# Recognition of a Cytophagales calcium-binding protein by a helical minibinder

A tyrosine marked the binding site on this calcium-binding protein from Cytophagales. It began a run of nonpolar strand residues, continuing through isoleucine, phenylalanine and proline, with polar and charged side chains around them.

Target sequence: MLSEEEIEQKIYDEIIVDCYDELEASAGWYNYLEENLLFPFKATAQLKKRAGSTELQEVEILGLASRPEDFTGKDFNLQMQSGDYIFPVAYSQLSNLRASPETLEAFTVWDYWVRK

Starting binder, 74 residues in three helices: MSEEERREERERVLDEALEFFRKEMGMPPEQKELMKAALLERAEKLDEERMFELLAETFEINARLAEERKRRAQ

All structures and binding effects described here were predicted by computation, and none was measured experimentally.

Initially, binder helices 2 and 3 covered the target's Y85, I86, F87 and P88, while helix 1 reached the target's loop residue R50. Each design was made from, and compared with, the best one so far, called the baseline.

## The charged loops and the strand between them

When R50T was tried in the binder, predicted binding held steady. The helix 3 arginine had paired with target D70 while lying near the like charge of target R67. Threonine made no lasting contact, and binder E57 lost its salt bridge to R67. Lost attraction may have offset relieved repulsion, and the mutation was not kept.

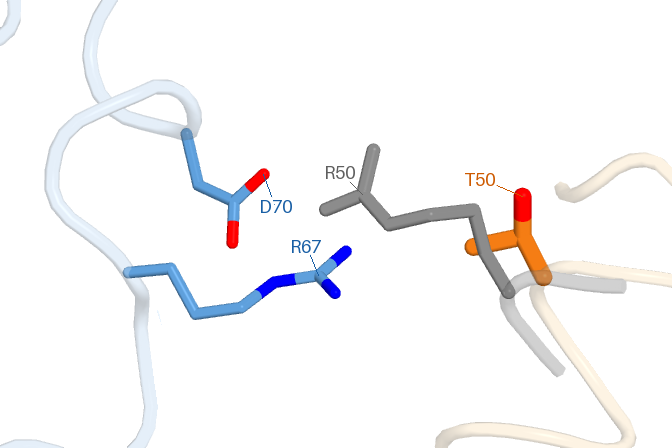
Binder R50T is shown with the old side chain in gray, the new one in orange, and target R67 and D70 in blue. These views use one predicted model apiece and draw its polar contacts as dashes; only those that persist from model to model count as bonds in the text.

Next, E8Y/M27I lowered predicted binding. Binder E8 had formed a salt bridge with target R50, which tyrosine could not reproduce, and the loop residue M27 had rested on target Y85. The variant could not be placed reliably, leaving each mutation's share unclear.

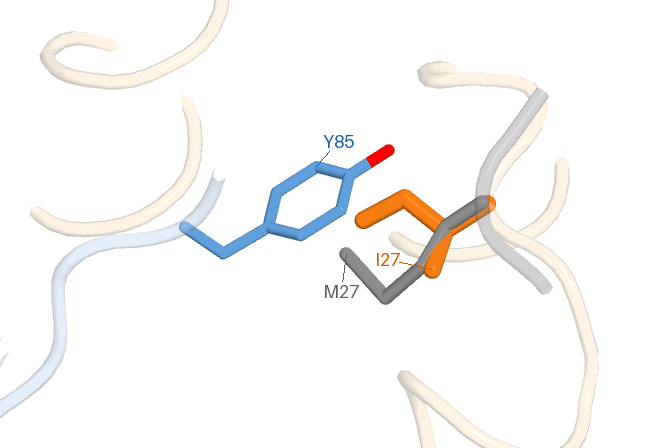
M27I appears beside target Y85, with the variant laid onto the earlier design's pose.

The outcome of Q31S/R69A was a loss of modelled binding. Binder Q31 had leaned on target Y85, while R69 had lain against target D84 and hydrogen-bonded to its backbone. Shortening both side chains plausibly removed this support, although the new arrangement was uncertain.

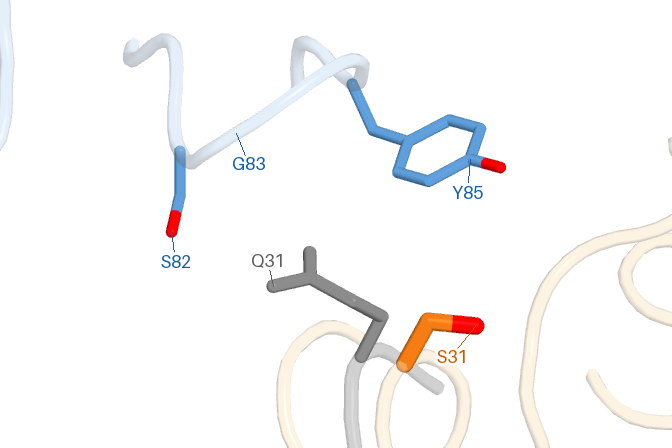
Q31S is shown with target S82, G83 and Y85.

Introducing A38R/E41H brought a decline in predicted binding. On helix 2, A38 had sat against target F87, and E41 against target Q93. No dependable pose emerged. Arginine may have been too large and polar for the alanine's place, but its effect was not separated from the histidine's.

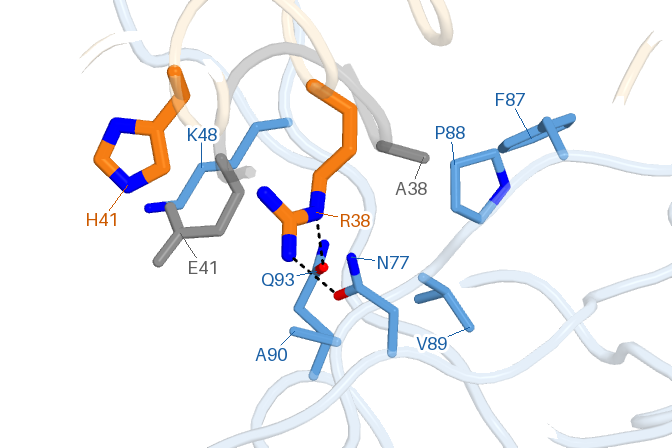
A38R/E41H appears among target residues including F87, P88 and Q93.

The computed effect of E11R/L39D on binding was unfavorable. Binder E11, a salt-bridge partner of target R50, became a like charge, and L39, which had covered target P88, became an acid poorly suited to a nonpolar ring. Either could have been responsible, and the variant's placement was too uncertain to tell.

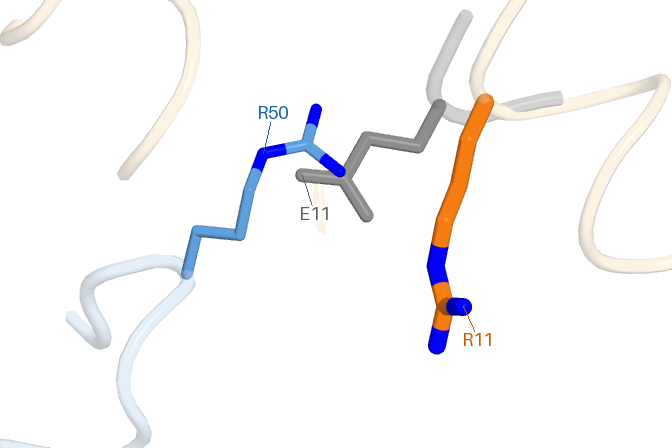
E11R is shown beside target R50.

## The polar rim

The modelled interaction between the target and the R42K variant was essentially unaffected. Binder R42 had lain against target N77 and P88. Lysine left P88 but stayed against N77 and hydrogen-bonded to it, apparently an even exchange.

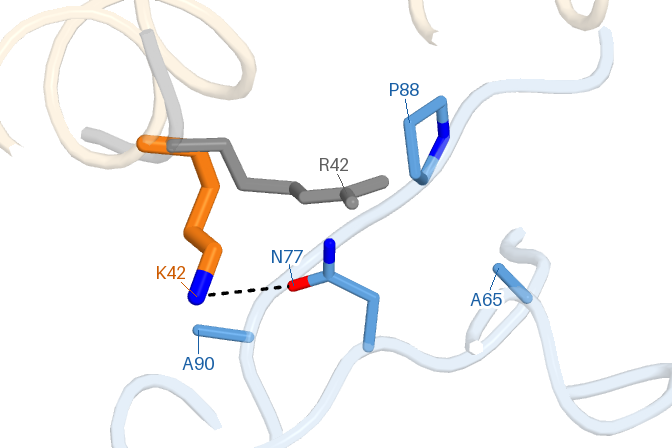
R42K appears with target A65, N77, P88 and A90.

With E11D/R69K, predicted binding held level. The shorter acid still paired with target R50. Lysine replaced the arginine's packing and backbone hydrogen bond at target D84 with a salt bridge, so both positions kept their partners.

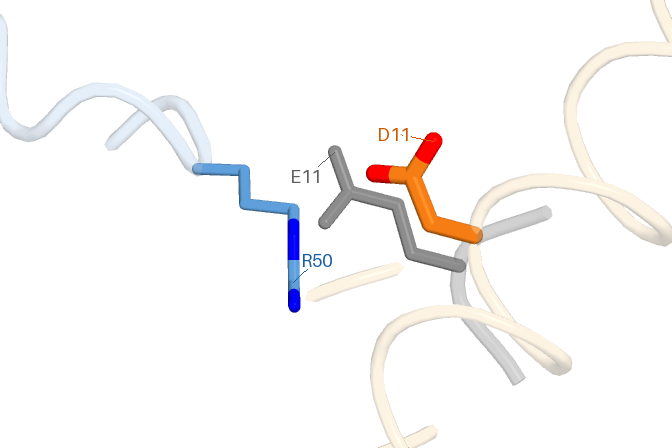
The E11D mutation of this pair is shown with target R50.

M25F/R42E kept computed binding steady. Binder residue 25 only grazed target Y85 before and after, although binder F21 now met that ring and binder R50 settled against target R67. Glutamate at 42 hydrogen-bonded to target N77 as lysine had, suggesting that the sign of the charge there mattered little.

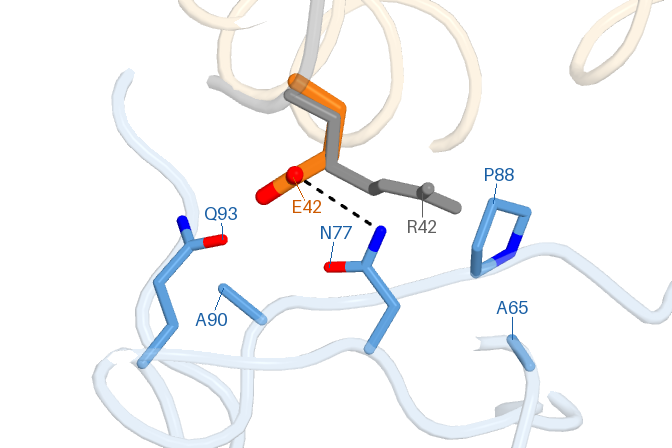
R42E appears among target residues including N77, P88 and A90.

E11D alone produced no real change in predicted binding. Aspartate preserved both the packing and the salt bridge with target R50, whose long, flexible side chain presumably accommodated the shorter reach.

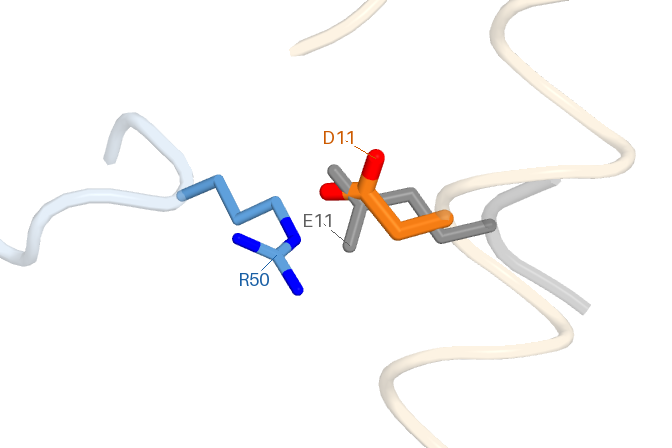
The single mutation E11D is shown beside target R50.

Introducing E8L gave no appreciable shift in modelled binding. Leucine lost the salt bridge to target R50 and found no stable partner. Binder K36 also came near that arginine, and L34 drew away from target Q57. The bridge from position 8 thus seemed dispensable, and the starting design remained the baseline.

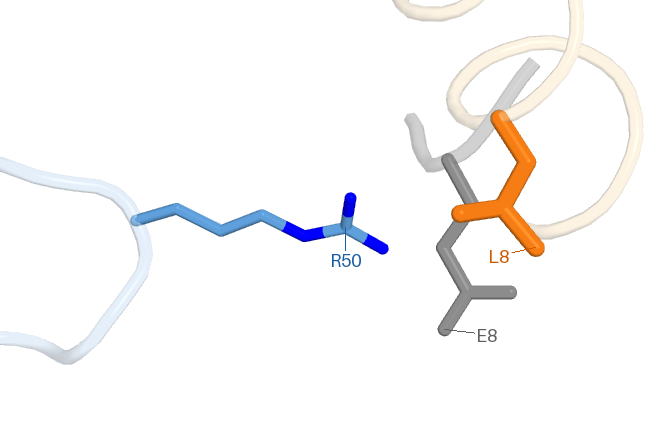
E8L is shown with target R50.

## Helix 2 along the nonpolar strand

The predicted effect of Q31M/K45Q on binding was favorable, and this design became the baseline. Where glutamine had touched only target Y85, M31 reached target S82, Y85 and F87, as suits a flexible nonpolar chain among aromatic rings. Position 45, previously without a stable contact, now brushed target D75. Binder R50 also packed against target R67, while L34 lost target Q57. Methionine seemed the likelier contributor, but neither mutation was tested alone.

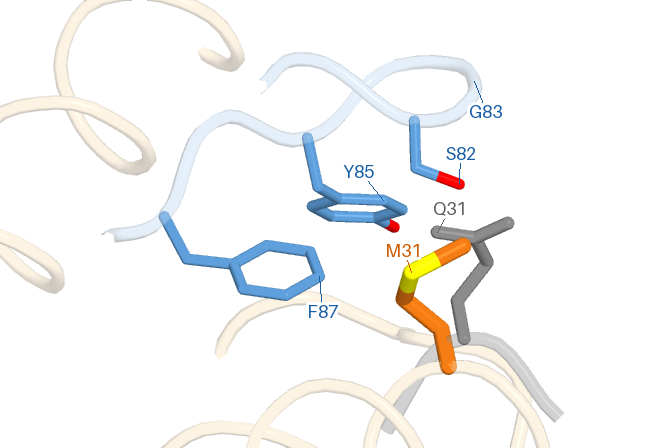
Q31M appears with target S82, G83, Y85 and F87.

The modelled interaction between the target and the L39F/E41Q variant benefited greatly, and both mutations were carried forward. F39 kept the leucine's contact with target P88 but offered an aromatic face, often a good partner for proline. Q41 retained target Q93, added packing against A90 and hydrogen-bonded to S92. Nearby, binder R42 gained a hydrogen bond to the backbone of target D75. The gain could have come from either mutation or both.

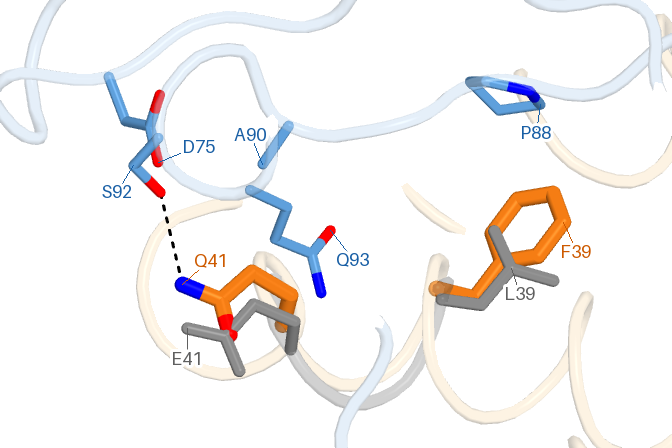
L39F/E41Q is shown with target D75, P88, A90, S92 and Q93.

When R42I was tried, predicted binding rose sharply, giving a new baseline. Arginine had by now been hydrogen-bonded to the backbones of target D70 and D75 and had lain against D75, N77 and A90. Isoleucine simply packed against target N77 and P88. Binder Q45 gained a hydrogen bond to N77, while Q41 lost target A90 and S92. A compact nonpolar group beside the proline was probably worth more than hydrogen bonds that required stripping water from a charge. That reading also fitted the earlier lack of gain with lysine or glutamate.

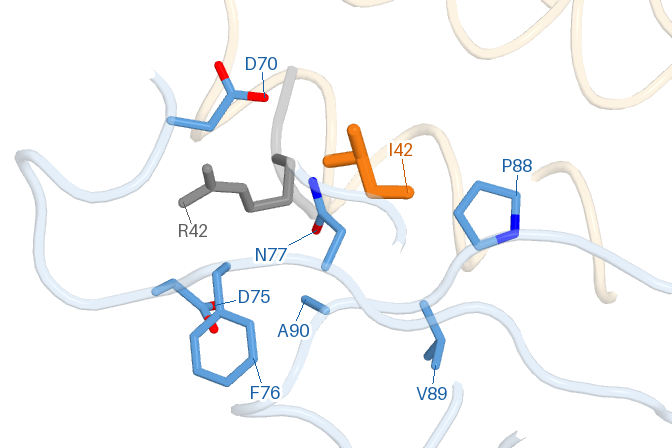
R42I appears among target residues including D70, D75, N77 and P88.

## Around target Y85 and F87

R6E/M27I kept predicted binding steady and was not retained. Binder position 6 had no lasting target contact in either form, I27 rested on target Y85 as methionine had, and Q45 picked up target F76. This tolerance cast suspicion on tyrosine in the earlier E8Y/M27I design, although the baseline had since changed.

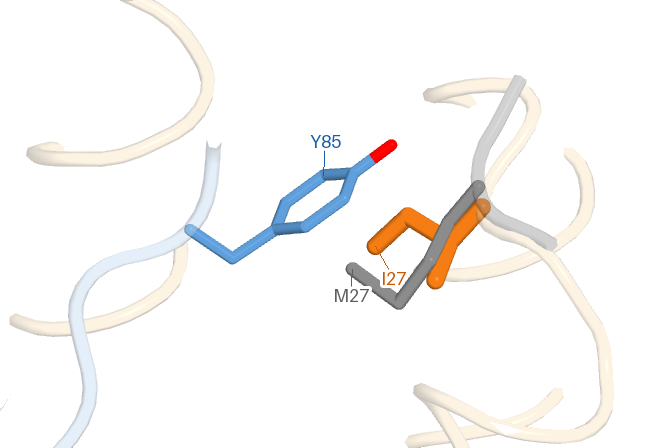
M27I is shown beside target Y85.

The outcome of A38V was a loss of computed binding. Valine touched target P88 as well as F87, but contacts disappeared along the helix: binder M31 lost target S82, A37 lost target L47, and Q41 lost target Q93. The branched side chain probably wedged apart surfaces that alanine had allowed to meet, consistent with the decline in the design containing A38R.

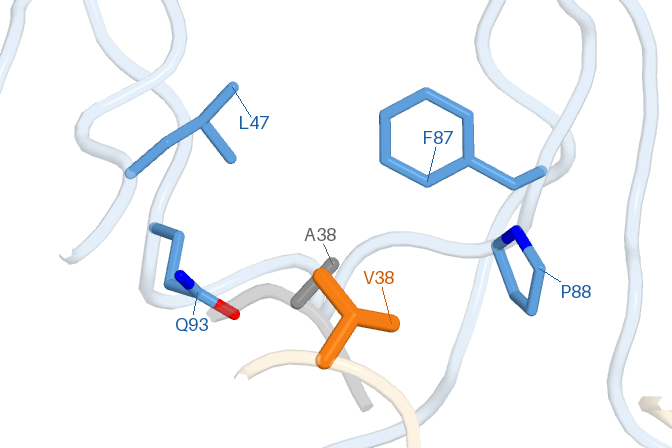
A38V appears with target L47, F87, P88 and Q93.

Introducing L34A/R69N brought no real shift in predicted binding, and the baseline stood. L34 had lain against target L47 and Q57 in the baseline, whereas alanine only skimmed them and F87. N69 gave up the contacts with target D84, while binder Q45 gained target F76. The contacts did not readily explain why these losses cost so little.

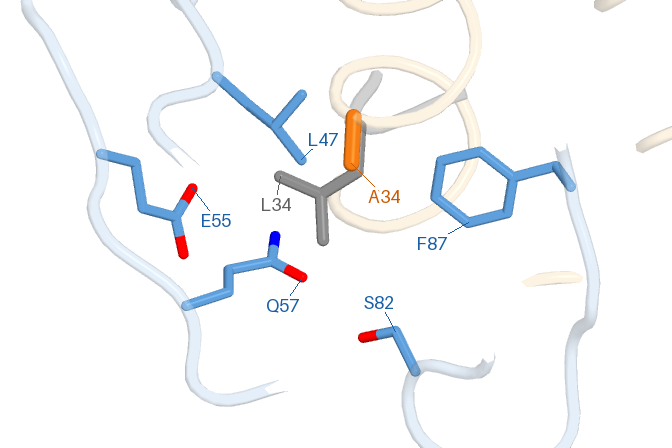
L34A is shown among target residues including L47, Q57 and F87.

The modelled effect of M27V/E30P on binding was neutral, and neither mutation was kept. Valine maintained the loop's contact with target Y85, and binder Q41 regained target A90. Position 30 had no steady partner before or after, and proline was probably tolerated because it lay at the start of helix 2.

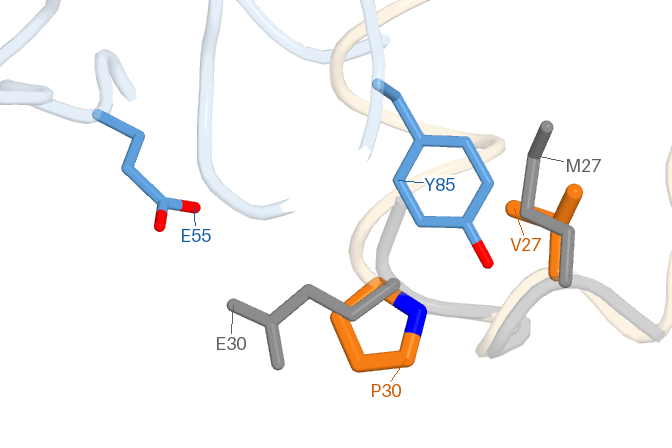
M27V/E30P appears with target E55 and Y85.

## The interface as a whole

The best design carried Q31M/L39F/E41Q/I42 and Q45 on helix 2, the last two arising from R42I and K45Q. It was predicted to bind far better than the starting design, with a confidently modelled interface.

Final sequence: MSEEERREERERVLDEALEFFRKEMGMPPEMKELMKAAFLQIAEQLDEERMFELLAETFEINARLAEERKRRAQ

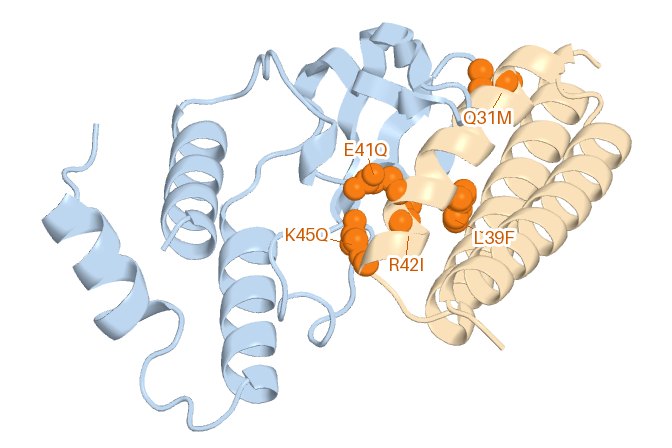
The final complex is shown with the target in pale blue, the binder in pale orange, and side chains that differ from the start as orange spheres.

The predictions favored a close-fitting nonpolar face on helix 2: methionine at 31 against target Y85 and F87, a small alanine at 38 against F87, and phenylalanine at 39 and isoleucine at 42 around P88. Neutral glutamines at 41 and 45 met target Q93 and N77 at the polar border. Of the retained mutations, only R42I was shown to help in isolation. Helix 3 supplied contacts that were never varied, including I61 and L65 against target I86 and a hydrogen bond from N62 to its backbone.

The periphery was more permissive. Either acid served at binder position 11 opposite target R50, methionine, isoleucine or valine served at 27 in the final background, and contacts from binder positions 8, 34, 50 and 69 could be given up in some designs at little predicted cost. The predictions argued most directly against extra bulk at 38, and preferred isoleucine to a charge at 42. Less certainly, because the mutations came in pairs, they disfavored tyrosine at 8, arginine at 11, serine at 31 and an acid at 39.